# Mutating an antibody Fv against D-alanine–poly(phosphoribitol) ligase subunit 2

The target was bacterial D-alanine–poly(phosphoribitol) ligase subunit 2.

Target sequence: MTQLDRTYSQISEFVSRAFPLAKQREIGPDDSLFDNGIIDSMGTLEVIQFLEDEFGIEVSDEEMVDDHFESINRIARLVNSKLPDGLRDGQ

Starting Fv, with each chain numbered sequentially: VH: EVQLEESGGGLVTPGGSLRLSCAASGYSLSDSYLSWVRQTPEKRLEWVAFISPYIGLTSYPDTVKGRFTISRDDAKNTLYLQMSSLQSEDTAMYYCTRYDYSRSEYWGRGTTLTVSS VL: QAVVTQESALTTSPGETVTLTCRSSTGSKTSFFLANWVQEKPDHLFTGLIGATSNREAGVPVRFSGSLIGGKAALTITGAQTEDEAIYFCALNYLGRTVFGGGTKLTVL

A model of the two together, with the target as the first chain:
């Protein structure tokens, strides 16, 4: 299992716990979290804090855009791009 | 259905402290975004505190940062606002609000704080 | 600091369509922008109407709708009724921080 796969799994598990509609609507890896009403501005704040705490990264204001937070896969790619080189295997 | 009831307001002198409570019934607060909002005597609405459900991330406007602390007790289904260093400008009706993600925003009936010498 | 601007007062008649607007003085990331509409009636009764710019809240009559028009949040009442006479506040939320407008007093003949 690659680091990207582990990153995805941790984010997916958090999203399912923090946003009950994600589980209820069976949100997949590339499904839009915004269009499906799973998260909004406040939910994004919750996700960002989780990412910083869990992965030890810092999400900048410039990175707080729809492109990065649209789906679980996009969030996982953002996180993986910010991990130290030794932790980005499988990218 | 969903009801929010604030309490703990009263008359306080400048520099004093007070804790407001907001009891919820009809559903659990544990999955909710919670805020305190006040309406001043001039009828302006001002947000004063926010707390997120899972991580417990808090935020405050500069006007109250360092003086006000939002917290919650999920076992008691109650939201709190601890206020210190109160000034006359803090005189207002204080409401708790609950925002269910992608649903409705519920408001309590408010509790009055008067800061006067 | 951001200032949120609303019309101070509007007058309409029963059956008419009226639109209230809400605008921020500063730019914000539109993808994370939330506009909420709240109705205040006497005795300090606040009722949420619209969340996340366009989501009509449960129990709110279908005549109320929210949208984003020309960079402004808008609340439209299609077929206003006398009980719609109230003060309407817009609230703009960005990452958990909220700024309220000054409120619009709607008079329905």
């Amino acid at each position: 299992m690659t680091q990207l796969d582990r990153t995805y799994s941790q984010i997916s598990e958090f999203v399912s716990r923090a946003f009950p509609l994600a589980k209820q609507r069976e949100i997949g890896p590339d499904d839009s979290l915004f269009d499906n009403g799973i998260i909004d501005s406040m939910g994004t704040l919750e996700v960002i804090q989780f990412l910083e705490d869990e992965f030890g990264i810092e999400v900048s204001d410039e990175e707080m855009v729809d492109d990065h937070f649209e789906s679980i896969n996009r969030i996982a790619r953002l996180v993986n791009s910010k991990l130290p080189d030794g932790l980005r295997d499988g990218q | 259905e969903v009801q929010l009831e604030e309490s703990g307001g009263g008359l306080v002198t400048p520099g004093g402290s007070l804790r407001l409570s907001c009891a919820a019934s009809g559903y659990s607060l544990s999955d909710s975004y919670l805020s305190w909002v006040r309406q001043t005597p001039e009828k302006r609405l001002e947000w004063v505190a926010f707390i997120s459900p899972y991580i417990g991330l808090t935020s405050y406007p500069d006007t109250v940062k360092g003086r006000f602390t939002i917290s919650r007790d999920d076992a008691k289904n109650t939201l709190y606002l601890q206020m210190s260093s109160l000034q006359s400008e803090d005189t207002a009706m204080y409401y708790c609000t609950r925002y269910d993600y992608s649903r409705s925003e519920y408001w309590g009936r408010g509790t009055t704080l008067t800061v006067s010498s | 600091q951001a200032v949120v601007t609303q019309e101070s007062a509007l007058t309409t008649s029963p059956g008419e369509t009226v639109t209230l607007t809400c605008r921020s003085s500063t730019g914000s990331k539109t993808s994370f922008f939330l506009a909420n509409w709240v109705q205040e009636k006497p005795d300090h009764l606040f009722t949420g109407l619209i969340g996340a710019t366009s989501n009509r809240e449960a129990g709110v009559p279908v005549r109320f709708s929210g949208s984003l028009i020309g960079g402004k949040a808008a609340l439209t009442i299609t077929g206003a009724q006398t009980e719609d006479e109230a003060i309407y506040f817009c609230a703009l939320n960005y990452l958990g921080r909220t700024v309220f407008g000054g409120g619009t007093k709607l008079t329905v003949l």

All structures and binding effects described here were predicted by computation, and none was measured at the bench.

## 1. Light S31→N and light L34→P

For the variant with light S31→N and L34→P, predicted binding was on par with that of the starting Fv, the first parent sequence. Both positions lay in CDR-L1. Light S31 had hydrogen-bonded to target D66, whereas the longer asparagine bonded to target D35 and rested against target F34. Light L34 had touched target D40 and S41, and proline kept only the D40 contact.

Elsewhere, light F33 gained contact with target S41, while heavy F50 lost target L45 and light F32 lost target V65. Gains and losses may have cancelled, and neither mutation was kept.

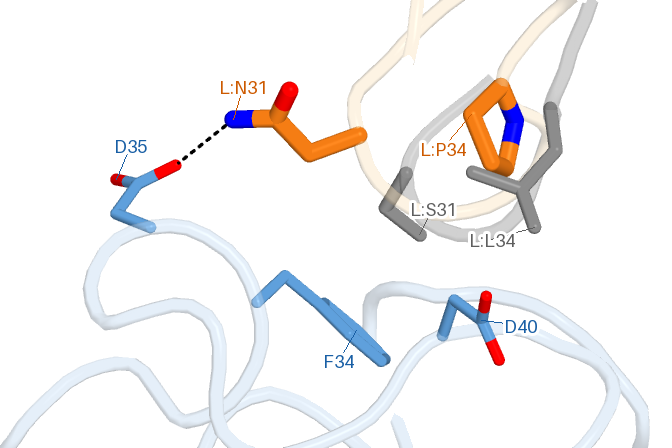
Light S31→N and L34→P near target F34, D35 and D40, with the old binder laid onto the new pose, old side chains in gray, new ones in orange and target residues in blue. Here and below, any dashes link polar atoms that lie close in one sampled model; the text goes by what most predictions agree on, which may be fewer bonds.

## 2. Light L34→W

The light L34→W variant was predicted to bind less tightly than the parent sequence. Leucine had sat against target D40 and S41, but the tryptophan variant could not be placed reliably, so its contacts were unknown. A bulky indole may have been hard to accommodate beside these small polar residues. Leucine stayed.

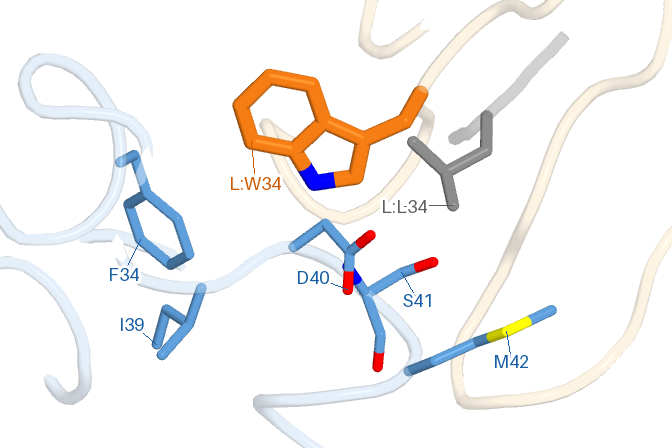
Light L34→W with target I39, D40, S41 and M42.

## 3. Heavy I55→K and light K29→Y

Computationally, the Fv carrying heavy I55→K and light K29→Y bound comparably to the parent sequence. In CDR-H2, heavy I55 had lain against target E46, Q49 and F50, with its backbone hydrogen-bonded to E46. Lysine instead met target E52 and D53, plausible partners for a positive side chain.

The pose shifted, and heavy Y54 left target R17 and A18 for Q49. Light position 29, in CDR-L1, made no consistent target contact as either residue. This looked like an alternative arrangement with no net advantage, and the parent sequence was retained.

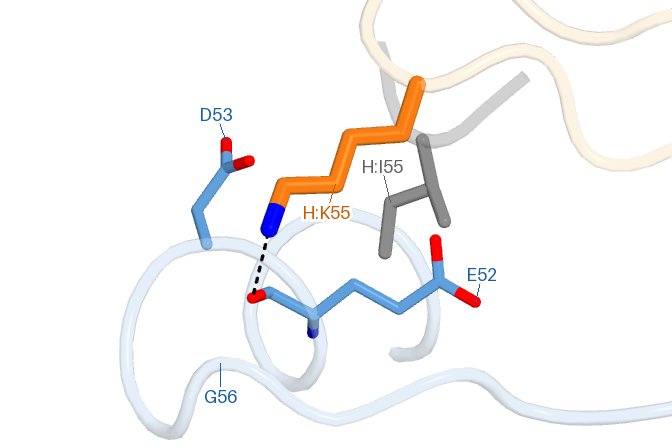
Heavy I55→K near target E52, D53 and G56, with the old binder laid onto the new pose.

## 4. Heavy I55→V

With heavy I55→V, the modelled interaction lost strength against the parent sequence. Valine preserved isoleucine's branching but was a carbon shorter, which may have loosened the fit against target E46, Q49 and F50. No dependable structure emerged to check that idea, and isoleucine remained.

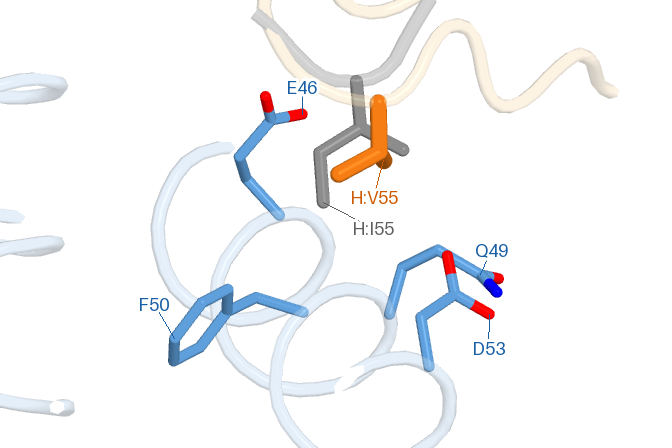
Heavy I55→V with target E46, Q49, F50 and D53.

## 5. Heavy I55→R and light F32→N

For heavy I55→R combined with light F32→N, expected binding was far weaker than the parent sequence's. Light F32 in CDR-L1 had covered a largely hydrophobic patch formed by target F34, T44, M64, V65 and F69, while its backbone bonded to target S41.

The variant had no trustworthy pose. A small polar amide would probably cover that patch poorly, but arginine replaced a hydrophobic contact residue at the same time, so the loss could not be assigned to either mutation alone. Both were dropped.

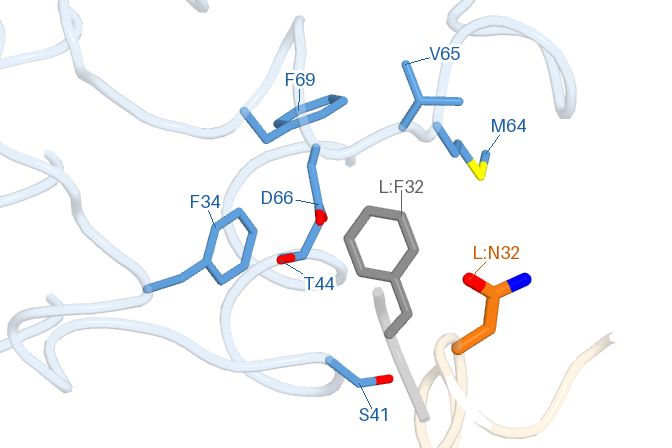
Light F32→N among target F34, T44, M64, V65 and F69, with the variant laid onto the earlier design's pose.

## 6. Light L34→D

The light L34→D variant was predicted to bind more tightly than the parent sequence. Where leucine had simply leaned on target D40 and S41, aspartate kept the S41 contact and added a hydrogen bond to its backbone. Heavy Y33 also settled against target E46 and gave up its bond to the backbone of target G43.

The new carboxylate lay close to target D40, ordinarily an unfavorable pairing of like charges. The likeliest reading was that a well-placed acceptor for the backbone NH outweighed the repulsion. Light D34 became part of the parent sequence.

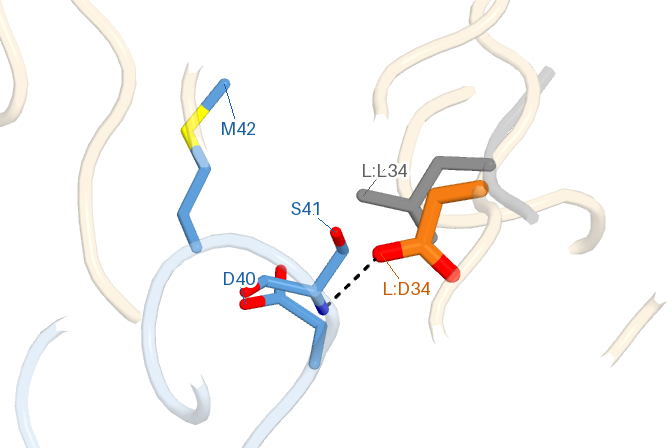
Light L34→D beside target D40, S41 and M42.

## 7. Heavy P53→A

In the calculations, the Fv carrying heavy P53→A bound more favorably than the parent sequence. This CDR-H2 proline had rested against target E46, and alanine formed a backbone hydrogen bond to it instead. Proline lacks an amide hydrogen, so replacing it probably helped by supplying a donor for the glutamate. Across the interface, light S31 gained packing against target D66. Heavy A53 was carried forward.

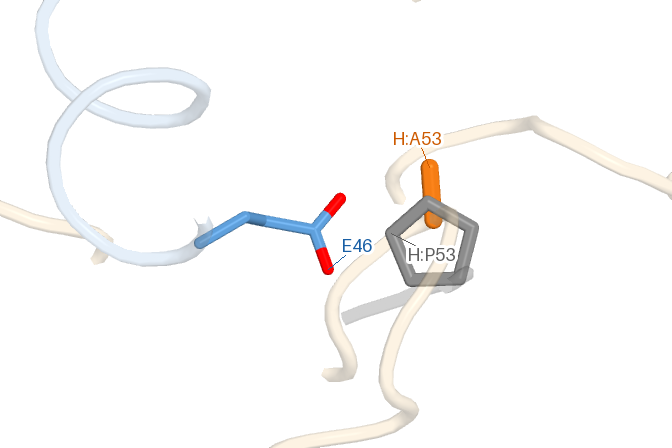
Heavy P53→A beside target E46.

## 8. Light N93→L

The predicted interaction of the light N93→L variant lost a great deal of strength against the parent sequence. In CDR-L3, light N93 had touched target M42 and hydrogen-bonded to target S41. Leucine kept only the methionine contact.

That missing bond hardly explained so large a drop. Possibly a bulkier, wholly nonpolar side chain was ill suited to the polar surroundings of target S41. The mutation was discarded.

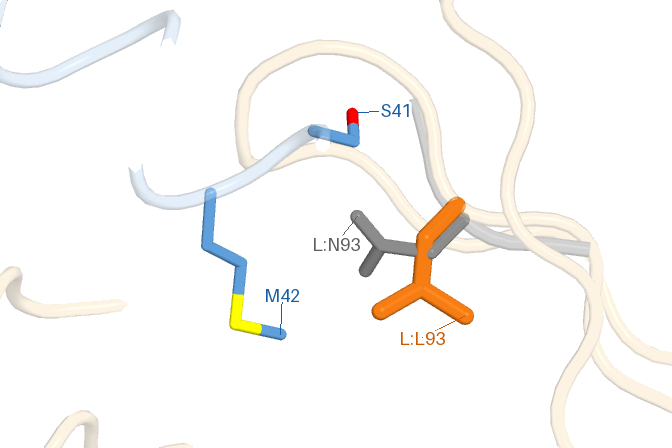
Light N93→L beside target S41 and M42.

## 9. Light L95→T

For the light L95→T variant, binding was expected to be much weaker than the parent sequence's. Light L95, also in CDR-L3, had set its side chain against the target helix at T44 and L45 and bonded to target S41 through its backbone.

The threonine variant's placement was too uncertain to read contacts from. A shorter, more polar residue branched at the β-carbon could have lost the helix packing or disturbed the loop. Leucine was retained.

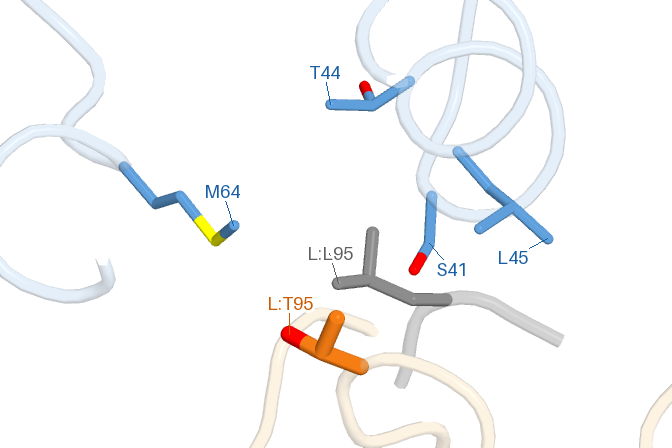
Light L95→T near target S41, T44, L45 and M64, with the variant laid onto the earlier design's pose.

## 10. Heavy Y101→S and light Y94→M

The variant with heavy Y101→S and light Y94→M was predicted to bind far less tightly than the parent sequence. Heavy Y101 in CDR-H3 had lain against target P20 and L21, whereas serine made no lasting contact. Light Y94 in CDR-L3 had only grazed target S41 and M64, and methionine grazed just S41. Light S31 also lost its packing against target D66.

Removing an aromatic ring from the nonpolar proline and leucine was the more visible change, but light Y94 might have supported its own loop, and the effects were not separated. Neither mutation was kept.

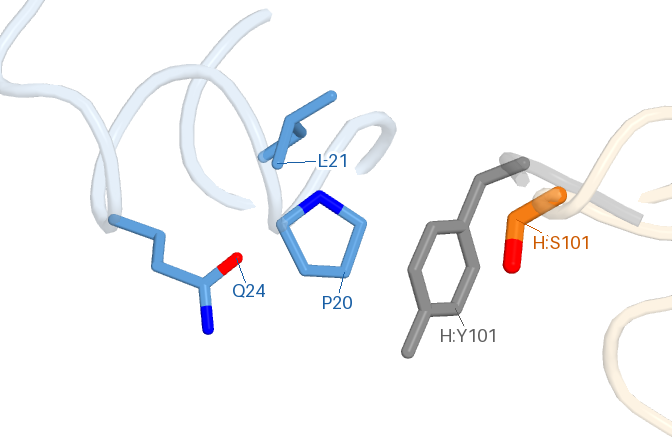
Heavy Y101→S with target P20, L21 and Q24.

## 11. Heavy Y33→W

Computationally, the Fv carrying heavy Y33→W bound much less favorably than the parent sequence. Either ring at this CDR-H1 position contacted target M42 and E46, but only tyrosine hydrogen-bonded to E46.

Other contacts went too: heavy Y101 with target L21, heavy R103 with the backbone of target I39, and light S31 with target D66. This suggested that the larger indole both sacrificed a useful hydroxyl and nudged other loops out of position. Tyrosine stayed.

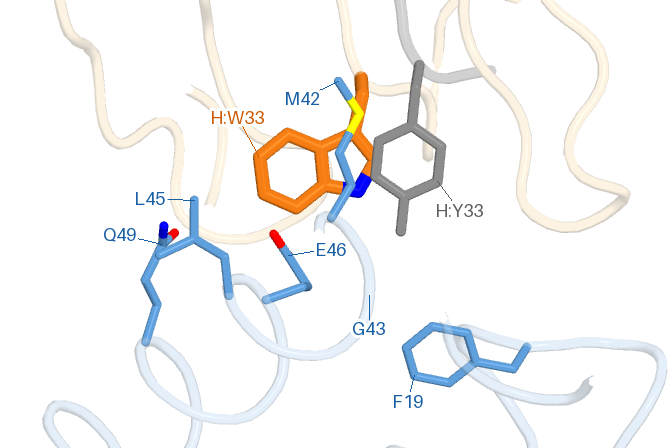
Heavy Y33→W among target M42, G43, L45 and E46.

## 12. Heavy R103→N

With heavy R103→N, the modelled interaction fell far below the strength of the parent sequence's. The CDR-H3 arginine had touched target G37, hydrogen-bonded to the backbone of target I39 and formed a salt bridge with target D40. Asparagine held none of these, presumably lacking the reach and positive charge to engage that acidic loop.

Heavy Y54, light S31 and light N93 also lost packing against target R17, D66 and M42, respectively. Arginine was retained.

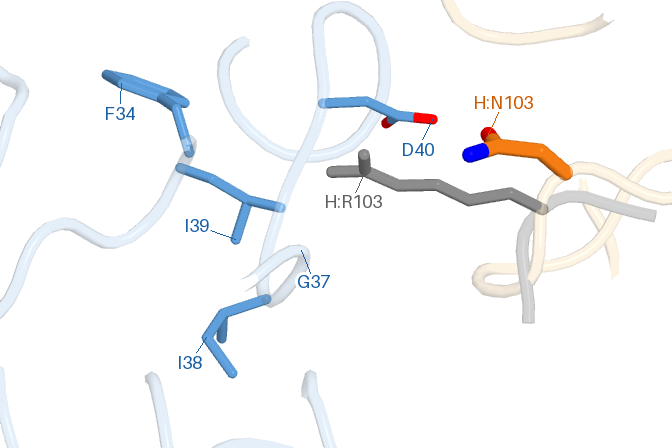
Heavy R103→N near target G37, I38, I39 and D40.

## 13. Light F32→L and light N93→D

For the variant with light F32→L and N93→D, expected binding was stronger than the parent sequence's. Light L32 preserved the backbone bond to target S41 and the contacts with target T44, M64 and V65, while exchanging target F69 for F34 and D66. An aliphatic side chain could evidently serve this hydrophobic patch. Light L95 also gained contact with target I48.

Light D93 still touched target M42 but lacked asparagine's bond to target S41. Leucine had lost the same bond in variant 8, so a compact polar side chain may have mattered more than the bond itself. Neither mutation was tested alone, and both entered the parent sequence.

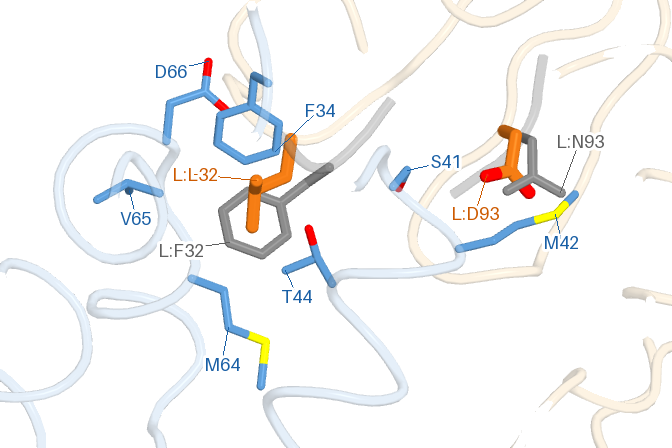
Light F32→L and N93→D with target F34, S41, M42, T44, M64, V65 and D66.

## 14. Heavy L57→F

The heavy L57→F variant was predicted to hold the target less tightly than the parent sequence. Leucine and phenylalanine at this CDR-H2 position both met target L45 and Q49, so the contacts did not explain the difference. The larger, flat ring may have fitted the helix surface less well. It was not kept.

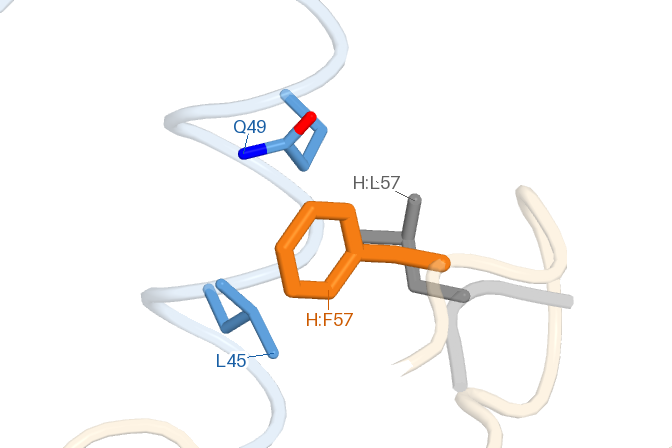
Heavy L57→F beside target L45 and Q49.

## 15. Heavy L57→I

In the calculations, the Fv carrying heavy L57→I bound more favorably than the parent sequence. Isoleucine met target L45 and Q49 as leucine had, and elsewhere heavy Y101 lost its contact with target P20. Nothing there accounted for a gain, although moving the branch point may have improved the fit without adding bulk. Heavy I57 was kept.

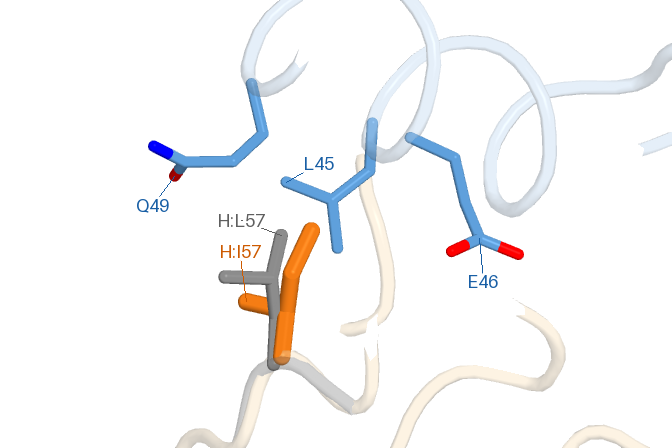
Heavy L57→I beside target L45, E46 and Q49.

## The final design and what this target wants

Variant 15 was the best overall, with predicted binding far stronger than the starting Fv's. It carried heavy P53→A and L57→I together with light F32→L, L34→D and N93→D.

Final Fv: VH: EVQLEESGGGLVTPGGSLRLSCAASGYSLSDSYLSWVRQTPEKRLEWVAFISAYIGITSYPDTVKGRFTISRDDAKNTLYLQMSSLQSEDTAMYYCTRYDYSRSEYWGRGTTLTVSS VL: QAVVTQESALTTSPGETVTLTCRSSTGSKTSLFDANWVQEKPDHLFTGLIGATSNREAGVPVRFSGSLIGGKAALTITGAQTEDEAIYFCALDYLGRTVFGGGTKLTVL

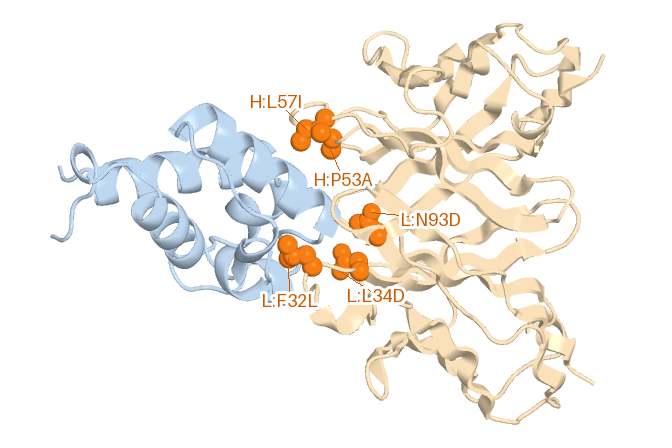
The whole final complex, with the target in pale blue, the binder in pale orange and side chains that differ from the start as orange spheres.

The predictions favored hydrogen bonds concentrated on target E46 and S41. Target E46 engaged the side chains of heavy Y33 and S52 and the backbone of heavy A53, Y54 and I55, which argued for hydroxyl donors and a free amide at heavy position 53. Target S41 was held by the backbones of light L32 and L95 and by the short acceptor light D34. Nearby, heavy Y99 bonded to target D40. Arginine was preferred to asparagine at heavy position 103, although its salt bridge was not among the final model's main contacts.

Around these polar anchors, the models favored closely fitted hydrophobic side chains. Aromatic heavy Y33, F50 and Y99 surrounded target M42, while heavy Y54 covered target F14, R17 and A18 and heavy Y101 reached target L21. Isoleucines at heavy 55 and 57 and leucine at light 95 suited the target helix from T44 to F50. Light position 32 appeared to need a hydrophobe for the patch around target M64, and light position 93 a compact polar residue.

The predictions argued against bulkier rings at light 34, heavy 33 and heavy 57, against leucine at light 93, and against shortening heavy I55 to valine, heavy R103 to asparagine or light L95 to threonine. Small polar residues at light 32 and heavy 101 also looked unfavorable, though that evidence came only from paired mutations.